Mutating a minibinder against a four-helix bundle protein

A phenylalanine near the end of the target's chain lies among other hydrophobic side chains, with charged residues close by. It belongs to a four-helix bundle protein from Bacteroidota, possibly shown as just one domain, and the binder is a 64-residue design with two helices. All structures here are computed, and the effect of each mutation is inferred from prediction rather than measured.

Target sequence: MAKVERFEDLKIYQQAISIAIDIYKMFAEGNVKIDYGTRDQMQRAAMSISNNIAEGFEYDNNADFIRFLKYAKGSAGELRNQLYVLKELKMIDDAYYQNKYDELIQLSRQLAAFSKYLKNRQPNNN

Starting binder: MREKEEVYDLAEDLVADVLYARYGKAEDGPYSRSELAEILNDAVDLFNEFARELERRLEAEERQ

Modelled complex:
């Protein structure tokens, strides 16, 4: 039986949703006080990860799926950059930053590994 | 940390190798949304396994 019939069954999507929820909670709990523009930008970047995964999956063709996974990877980098700024401003502690950094890097690297397979070249041609 | 980035680089390569061994060339492999998505889930699992194992080996080497 095929296990992945919906984008919600994708482990990469589940990871992206968990990250997005954490970012929304980070702001909703009031522990981070920053201008609305930055908050809005970060929440949009967080949502874009899962939105792109879901959108790519729904096109049901390989080229679009791969293209939108690349967009998701870009959004993960955007959010990681914004979290670094919050850490340097001491608005989030180092442990929280490192946890989100690791989650975002792992997500980005998982996508990179998948993309590397999709290029279907022998591994020694990088 | 730069050593962690090297672990992730190696994990990426190992995942690609295992996926190739399991599914063959991506061009000849699954083309349905469901099949490609299953391979993506495998890539996630494999990456996590390899990254964790490589990190453990790096920590063991640091103790020596």
């Amino acid at each position: 039986m095929a296990k992945v019939e919906r984008f919600e069954d994708l482990k990469i999507y589940q990871q992206a949703i968990s990250i997005a929820i954490d970012i929304y909670k980070m702001f909703a709990e009031g522990n981070v006080k920053i201008d609305y523009g930055t908050r809005d930008q970060m929440q949009r970047a967080a949502m874009s990860i899962s939105n792109n995964i879901a959108e790519g999956f729904e096109y049901d063709n390989n080229a679009d799926f791969i293209r939108f996974l690349k967009y998701a990877k870009g959004s993960a980098g955007e959010l990681r950059n914004q979290l670094y700024v919050l850490k340097e401003l001491k608005m989030i502690d180092d442990a929280y930053y490192q946890n989100k950094y690791d989650e975002l890097i792992q997500l980005s690297r998982q996508l990179a590994a998948f993309s590397k397979y999709l290029k279907n070249r022998q591994p020694n041609n990088n | 940390m730069r050593e962690k980035e090297e672990v992730y680089d190696l994990a990426e390569d190992l995942v690609a190798d295992v996926l190739y061994a399991r599914y063959g060339k991506a061009e000849d492999g699954p083309y349905s949304r469901s099949e490609l998505a299953e391979i993506l889930n495998d890539a996630v699992d494999l990456f996590n396994e390899f990254a964790r194992e490589l990190e453990r080996r790096l920590e063991a080497e640091e103790r020596q």

Each round mutates the binder and compares the result with the baseline, the best design so far.

Binder E12, in the first helix, forms salt bridges with target R109 and K116 and rests against A112 and A113. What does E12D do? It is predicted to destabilize the complex. Both salt bridges survive, but the A112 contact goes, so the shorter acid may hold its charge in a less comfortable position.

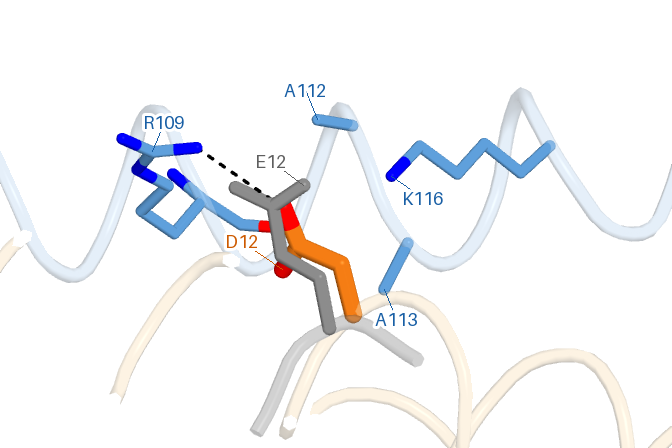
E12D beside target R109, A112, A113 and K116, with the old side chain gray, the new one orange and target residues blue. Throughout, dashed lines are the polar contacts of just the one model drawn; some don't hold up in repeat predictions, and the text doesn't count them.

Binder A26, in the loop, only grazes target N120, while L40, in the second helix, nestles against target I12, F65, L69 and F114. How does A26E/L40Y fare? The modelled interface deteriorates sharply, and no reliable binding arrangement emerges. A large, polar-tipped ring probably fits poorly in this hydrophobic pocket, although the two mutations are not separated.

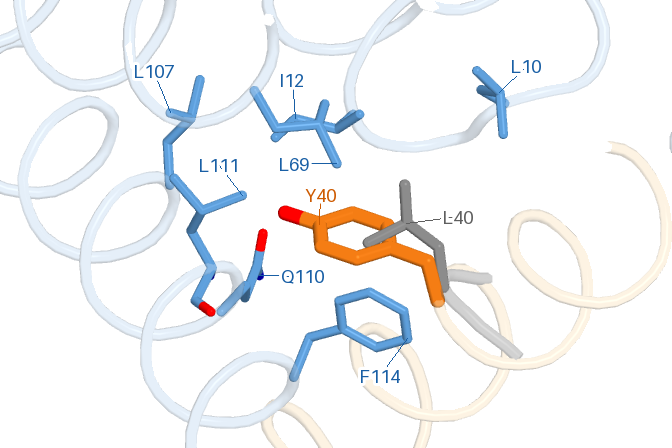
L40Y among target residues including I12, L69 and F114.

Binder L19, in the first helix, leans on target Y117. What follows from L19F? Affinity is expected to fall steeply. The ring still meets Y117, but binder L40, V44 and F47 lose target I12, K11 and Q106, respectively. The extra bulk may shift how the whole binder sits.

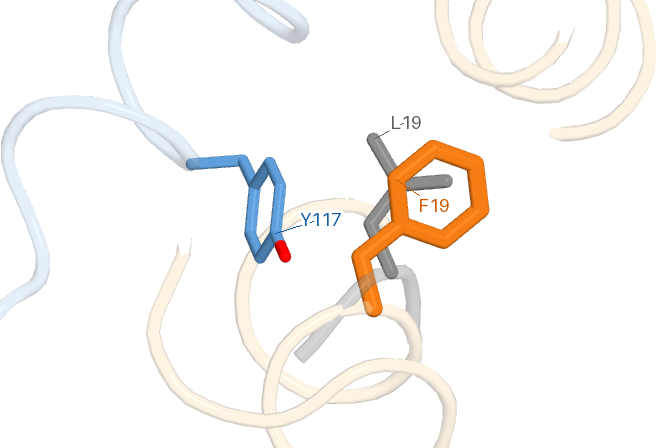
L19F beside target Y117.

Binder A16 lies against target K116, one turn from the leucine that touches Y117. What about A16L/L19F? The pair is predicted to destabilize the complex, though less than L19F alone. Both new side chains meet target Y117, and the salt bridges from binder D13 to target K116 and binder R33 to target D60 disappear. The contacts do not explain why the leucine softens the loss.

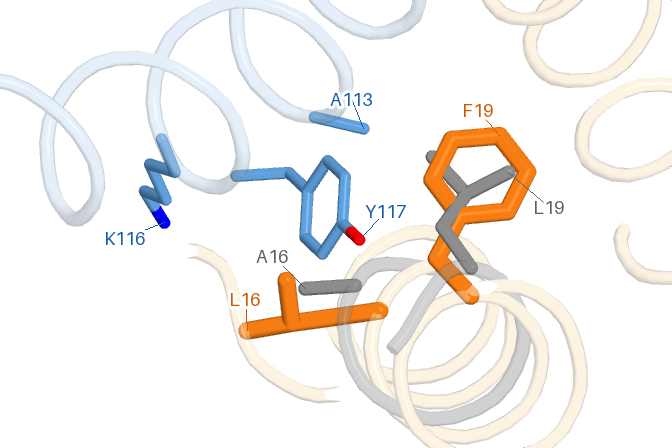
A16L/L19F with target A113, K116 and Y117.

Binder Y23, at the end of the first helix, brushes target Y117, and L36, in the second, contacts target N62, F65, F114 and L118. What happens with Y23E/L36Y? The modelled interface deteriorates greatly. The glutamate makes a backbone hydrogen bond with target R121 and the tyrosine hydrogen-bonds to N62, but position 36 loses F65 and F114, and binder L40 loses target F65 and L69. Poorer hydrophobic packing is a plausible cause, and either mutation could contribute.

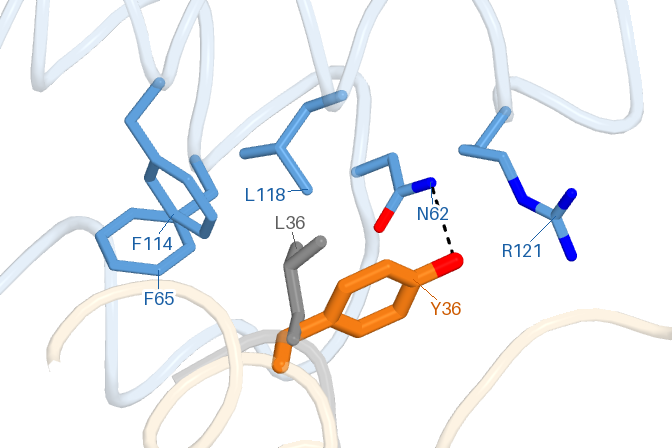
L36Y with target N62, F65, F114, L118 and R121.

Binder D13, in the first helix, pairs with target K116. Does the charge reversal D13K matter? Predicted affinity is about the same. The lysine finds no lasting partner, suggesting that this salt bridge contributes little. The baseline is still the starting design.

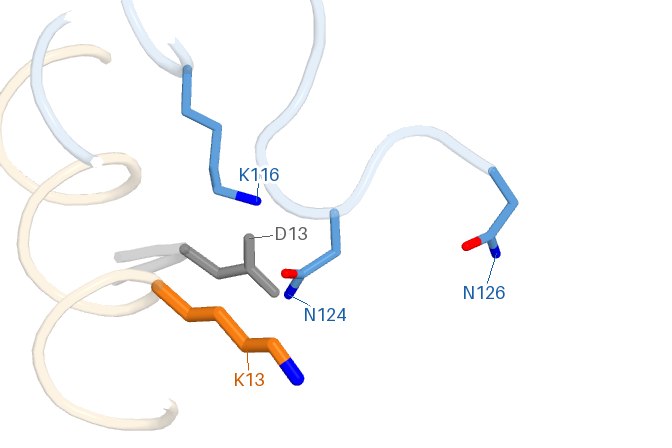
D13K near target K116, N124 and N126.

Early in the second helix, binder R33 touches target F57 and forms a salt bridge with D60, while binder S34 hydrogen-bonds to the backbone of target V4. What comes of R33M/S34L? It is predicted to stabilize the complex and becomes the baseline. The methionine contacts target F57, D60, N61 and F65 and makes a backbone hydrogen bond with N62, and the leucine also covers F57. Burying these aromatic rings probably outweighs the lost polar bonds, but the credit belongs to the pair.

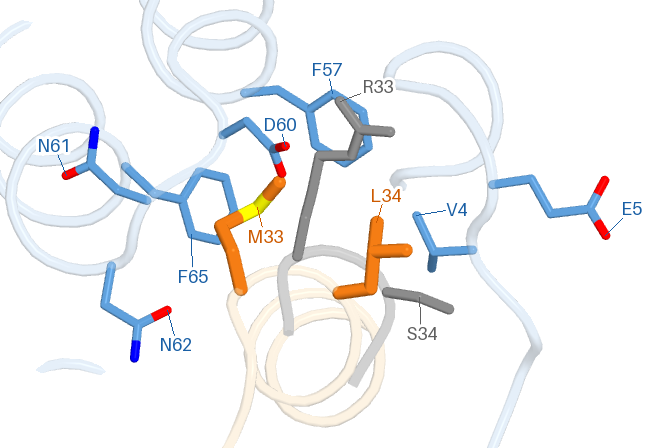
R33M/S34L with target residues including F57, D60, N62 and F65.

Binder E12 still bridges target R109 and K116, above A112 and A113. How does E12S compare? It is expected to enhance affinity and joins the baseline. Serine hydrogen-bonds to target K116 and to the backbone of R109 and A113, while binder E5 gains a hydrogen bond to target Y101. Since aspartate fared poorly, shortening alone is an unlikely explanation; a small, neutral hydroxyl seems to suit this close approach to the target helix.

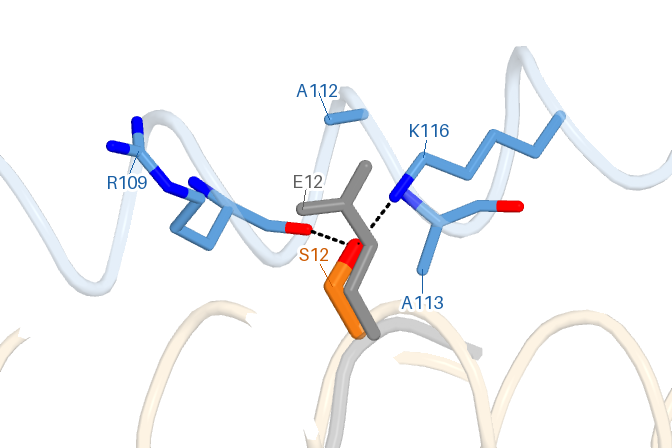
E12S with target R109, A112, A113 and K116.

Binder E5, early in the first helix, now bonds to target Y101. What is the effect of E5D? The modelled interface is essentially unchanged, so the baseline stays. Aspartate keeps the hydrogen bond and also rests against the tyrosine, so either acid appears to serve.

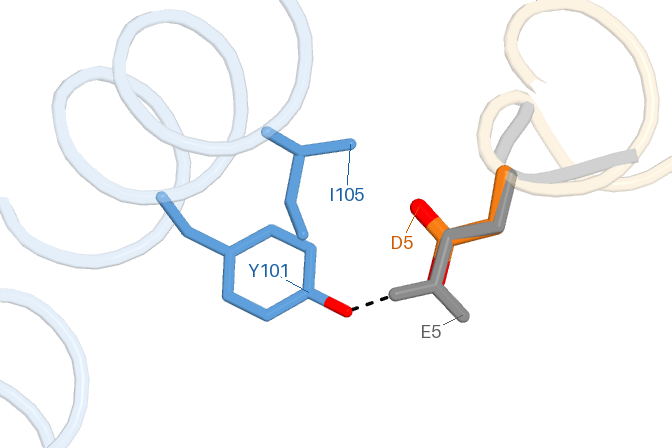
E5D near target Y101 and I105.

In this baseline, binder L36 touches only target N62. What does L36F bring? Expected affinity holds level, and leucine is retained. The ring adds contacts with target F114, Y117 and L118, a reminder that touching more residues need not improve a design.

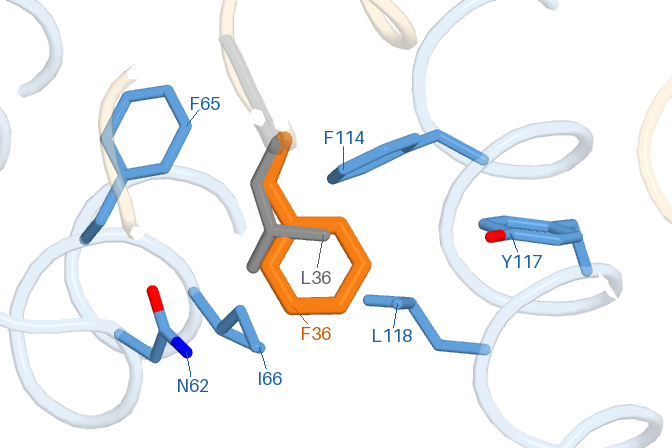
L36F with target residues including N62, F114, Y117 and L118.

Binder F47, in the second helix, lies across target Q106, R109 and Q110. How does F47I turn out? It is predicted to destabilize the complex. Isoleucine keeps those neighbors and adds A113, but binder K4, E5 and Y8 lose target D102, Y101 and I105, respectively. The flat ring may help seat the start of the first helix.

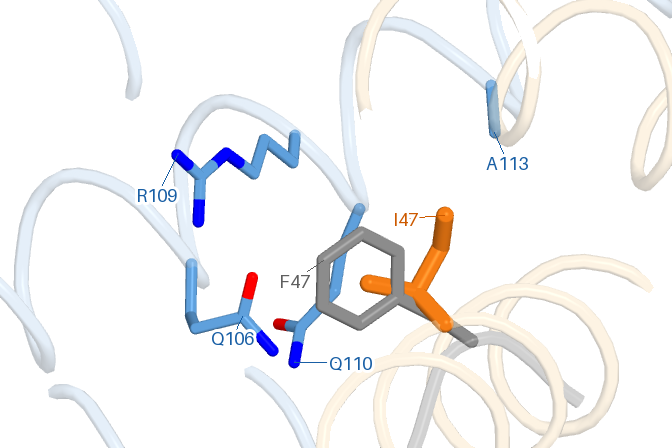
F47I with target Q106, R109, Q110 and A113.

In the binder's loop, G24 makes a backbone hydrogen bond with target Y117, and A26 has no regular partner. What does G24Y/A26H change? Predicted stability is much the same, and neither mutation is kept. Neither new residue settles on the target, and the Y117 bond is lost, as is binder L40's contact with target F65. These loop positions seem tolerant.

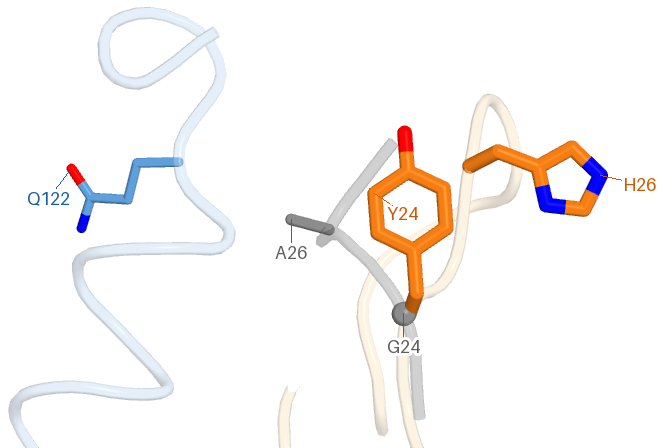
G24Y/A26H near target Q122.

Binder L34 rests on target F57. What about L34M? The modelled interface is comparable, and leucine stays. Methionine keeps F57 and also reaches target E5, suggesting that either hydrophobic side chain can cover the ring.

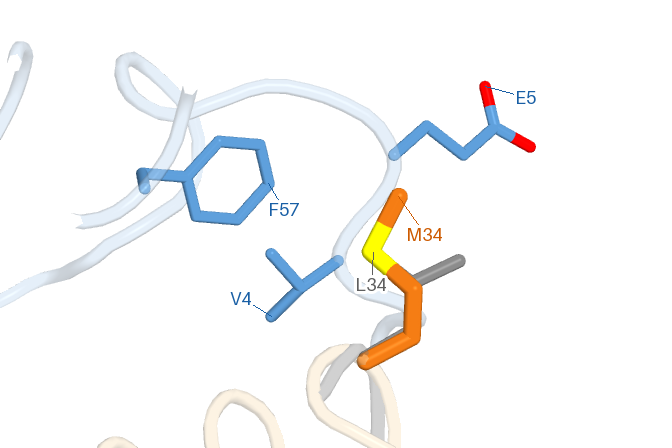
L34M with target V4, E5 and F57.

In the first helix, binder D9 forms a salt bridge with target R109, and binder Y23 contacts target M1 and Y117. Where does D9R/Y23H lead? It is expected to reduce affinity. Histidine keeps both neighbors, while the arginine lies against R109 with no salt bridge. Repulsion between like charges is plausible, but the histidine may share the cost.

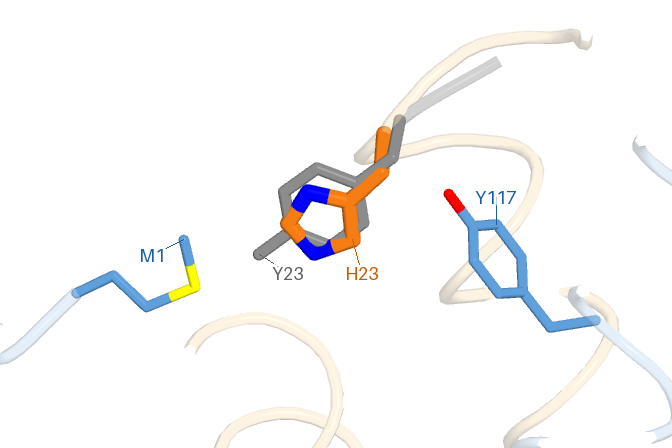
Y23H beside target M1 and Y117.

Binder G24 still has its backbone bond with target Y117. What does G24V do on its own? Predicted stability hardly moves, and glycine remains. Valine makes no persistent target contact, which again suggests that the bond is dispensable.

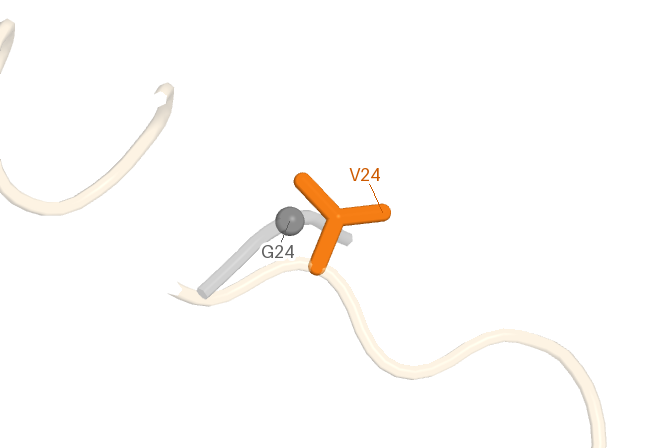
G24V, with no target residue close enough to be drawn.

Binder Y23 sits against target M1 and Y117, while E27, in the loop, has no consistent contact. How does Y23H/E27K fare? It is predicted to destabilize the complex severely. Histidine now makes a backbone hydrogen bond with target Y117, and the lysine meets target R121. Binder Y31 gains contacts, but binder M33 loses its bond with target N62, L34 loses F57, and A37 loses F65. A rearranged loop may unseat the second helix, through either mutation or both.

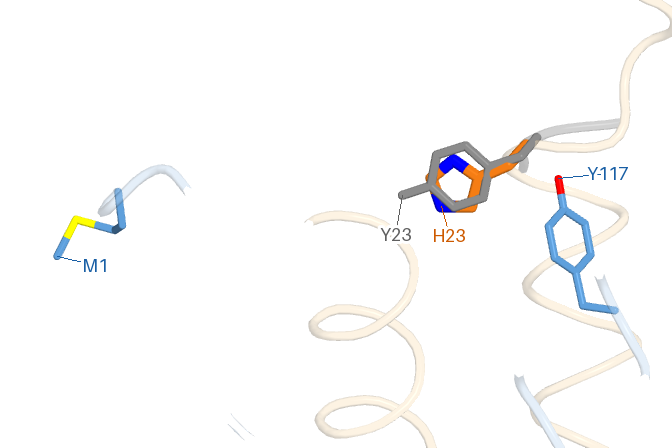
Y23H with target M1 and Y117.

The best design overall carries E12S/R33M/S34L. Its interface is confidently modelled, and it is expected to bind better than the starting design.

Final binder: MREKEEVYDLASDLVADVLYARYGKAEDGPYSMLELAEILNDAVDLFNEFARELERRLEAEERQ

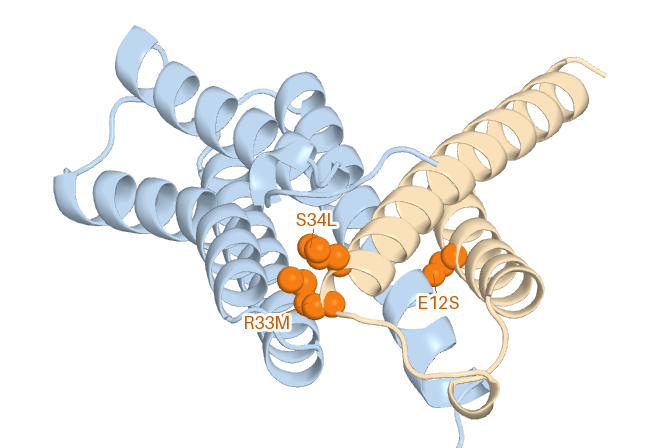
The final complex, with the target pale blue, the binder pale orange and the side chains that differ from the start as orange spheres.

The predictions favor a hydrophobic second helix: methionine at binder position 33 with leucine or methionine at 34 over target F57, leucine or phenylalanine at 36, and leucine at 40 against target F65, L69 and F114. They prefer phenylalanine to isoleucine at 47, across target Q106, R109 and Q110. In the first helix, they favor serine over either acid at 12, beside target R109 and K116, and leucine at 19, against target Y117. Binder positions 13, 24 and 26 tolerate the changes tried, and 5 accepts either acid.

The clearest changes to avoid are phenylalanine at 19, aspartate at 12 and isoleucine at 47. Tyrosine at 36 or 40, positive charge at 9 or 27, and replacing binder Y23 also warrant caution, though each is disfavored only as part of a pair.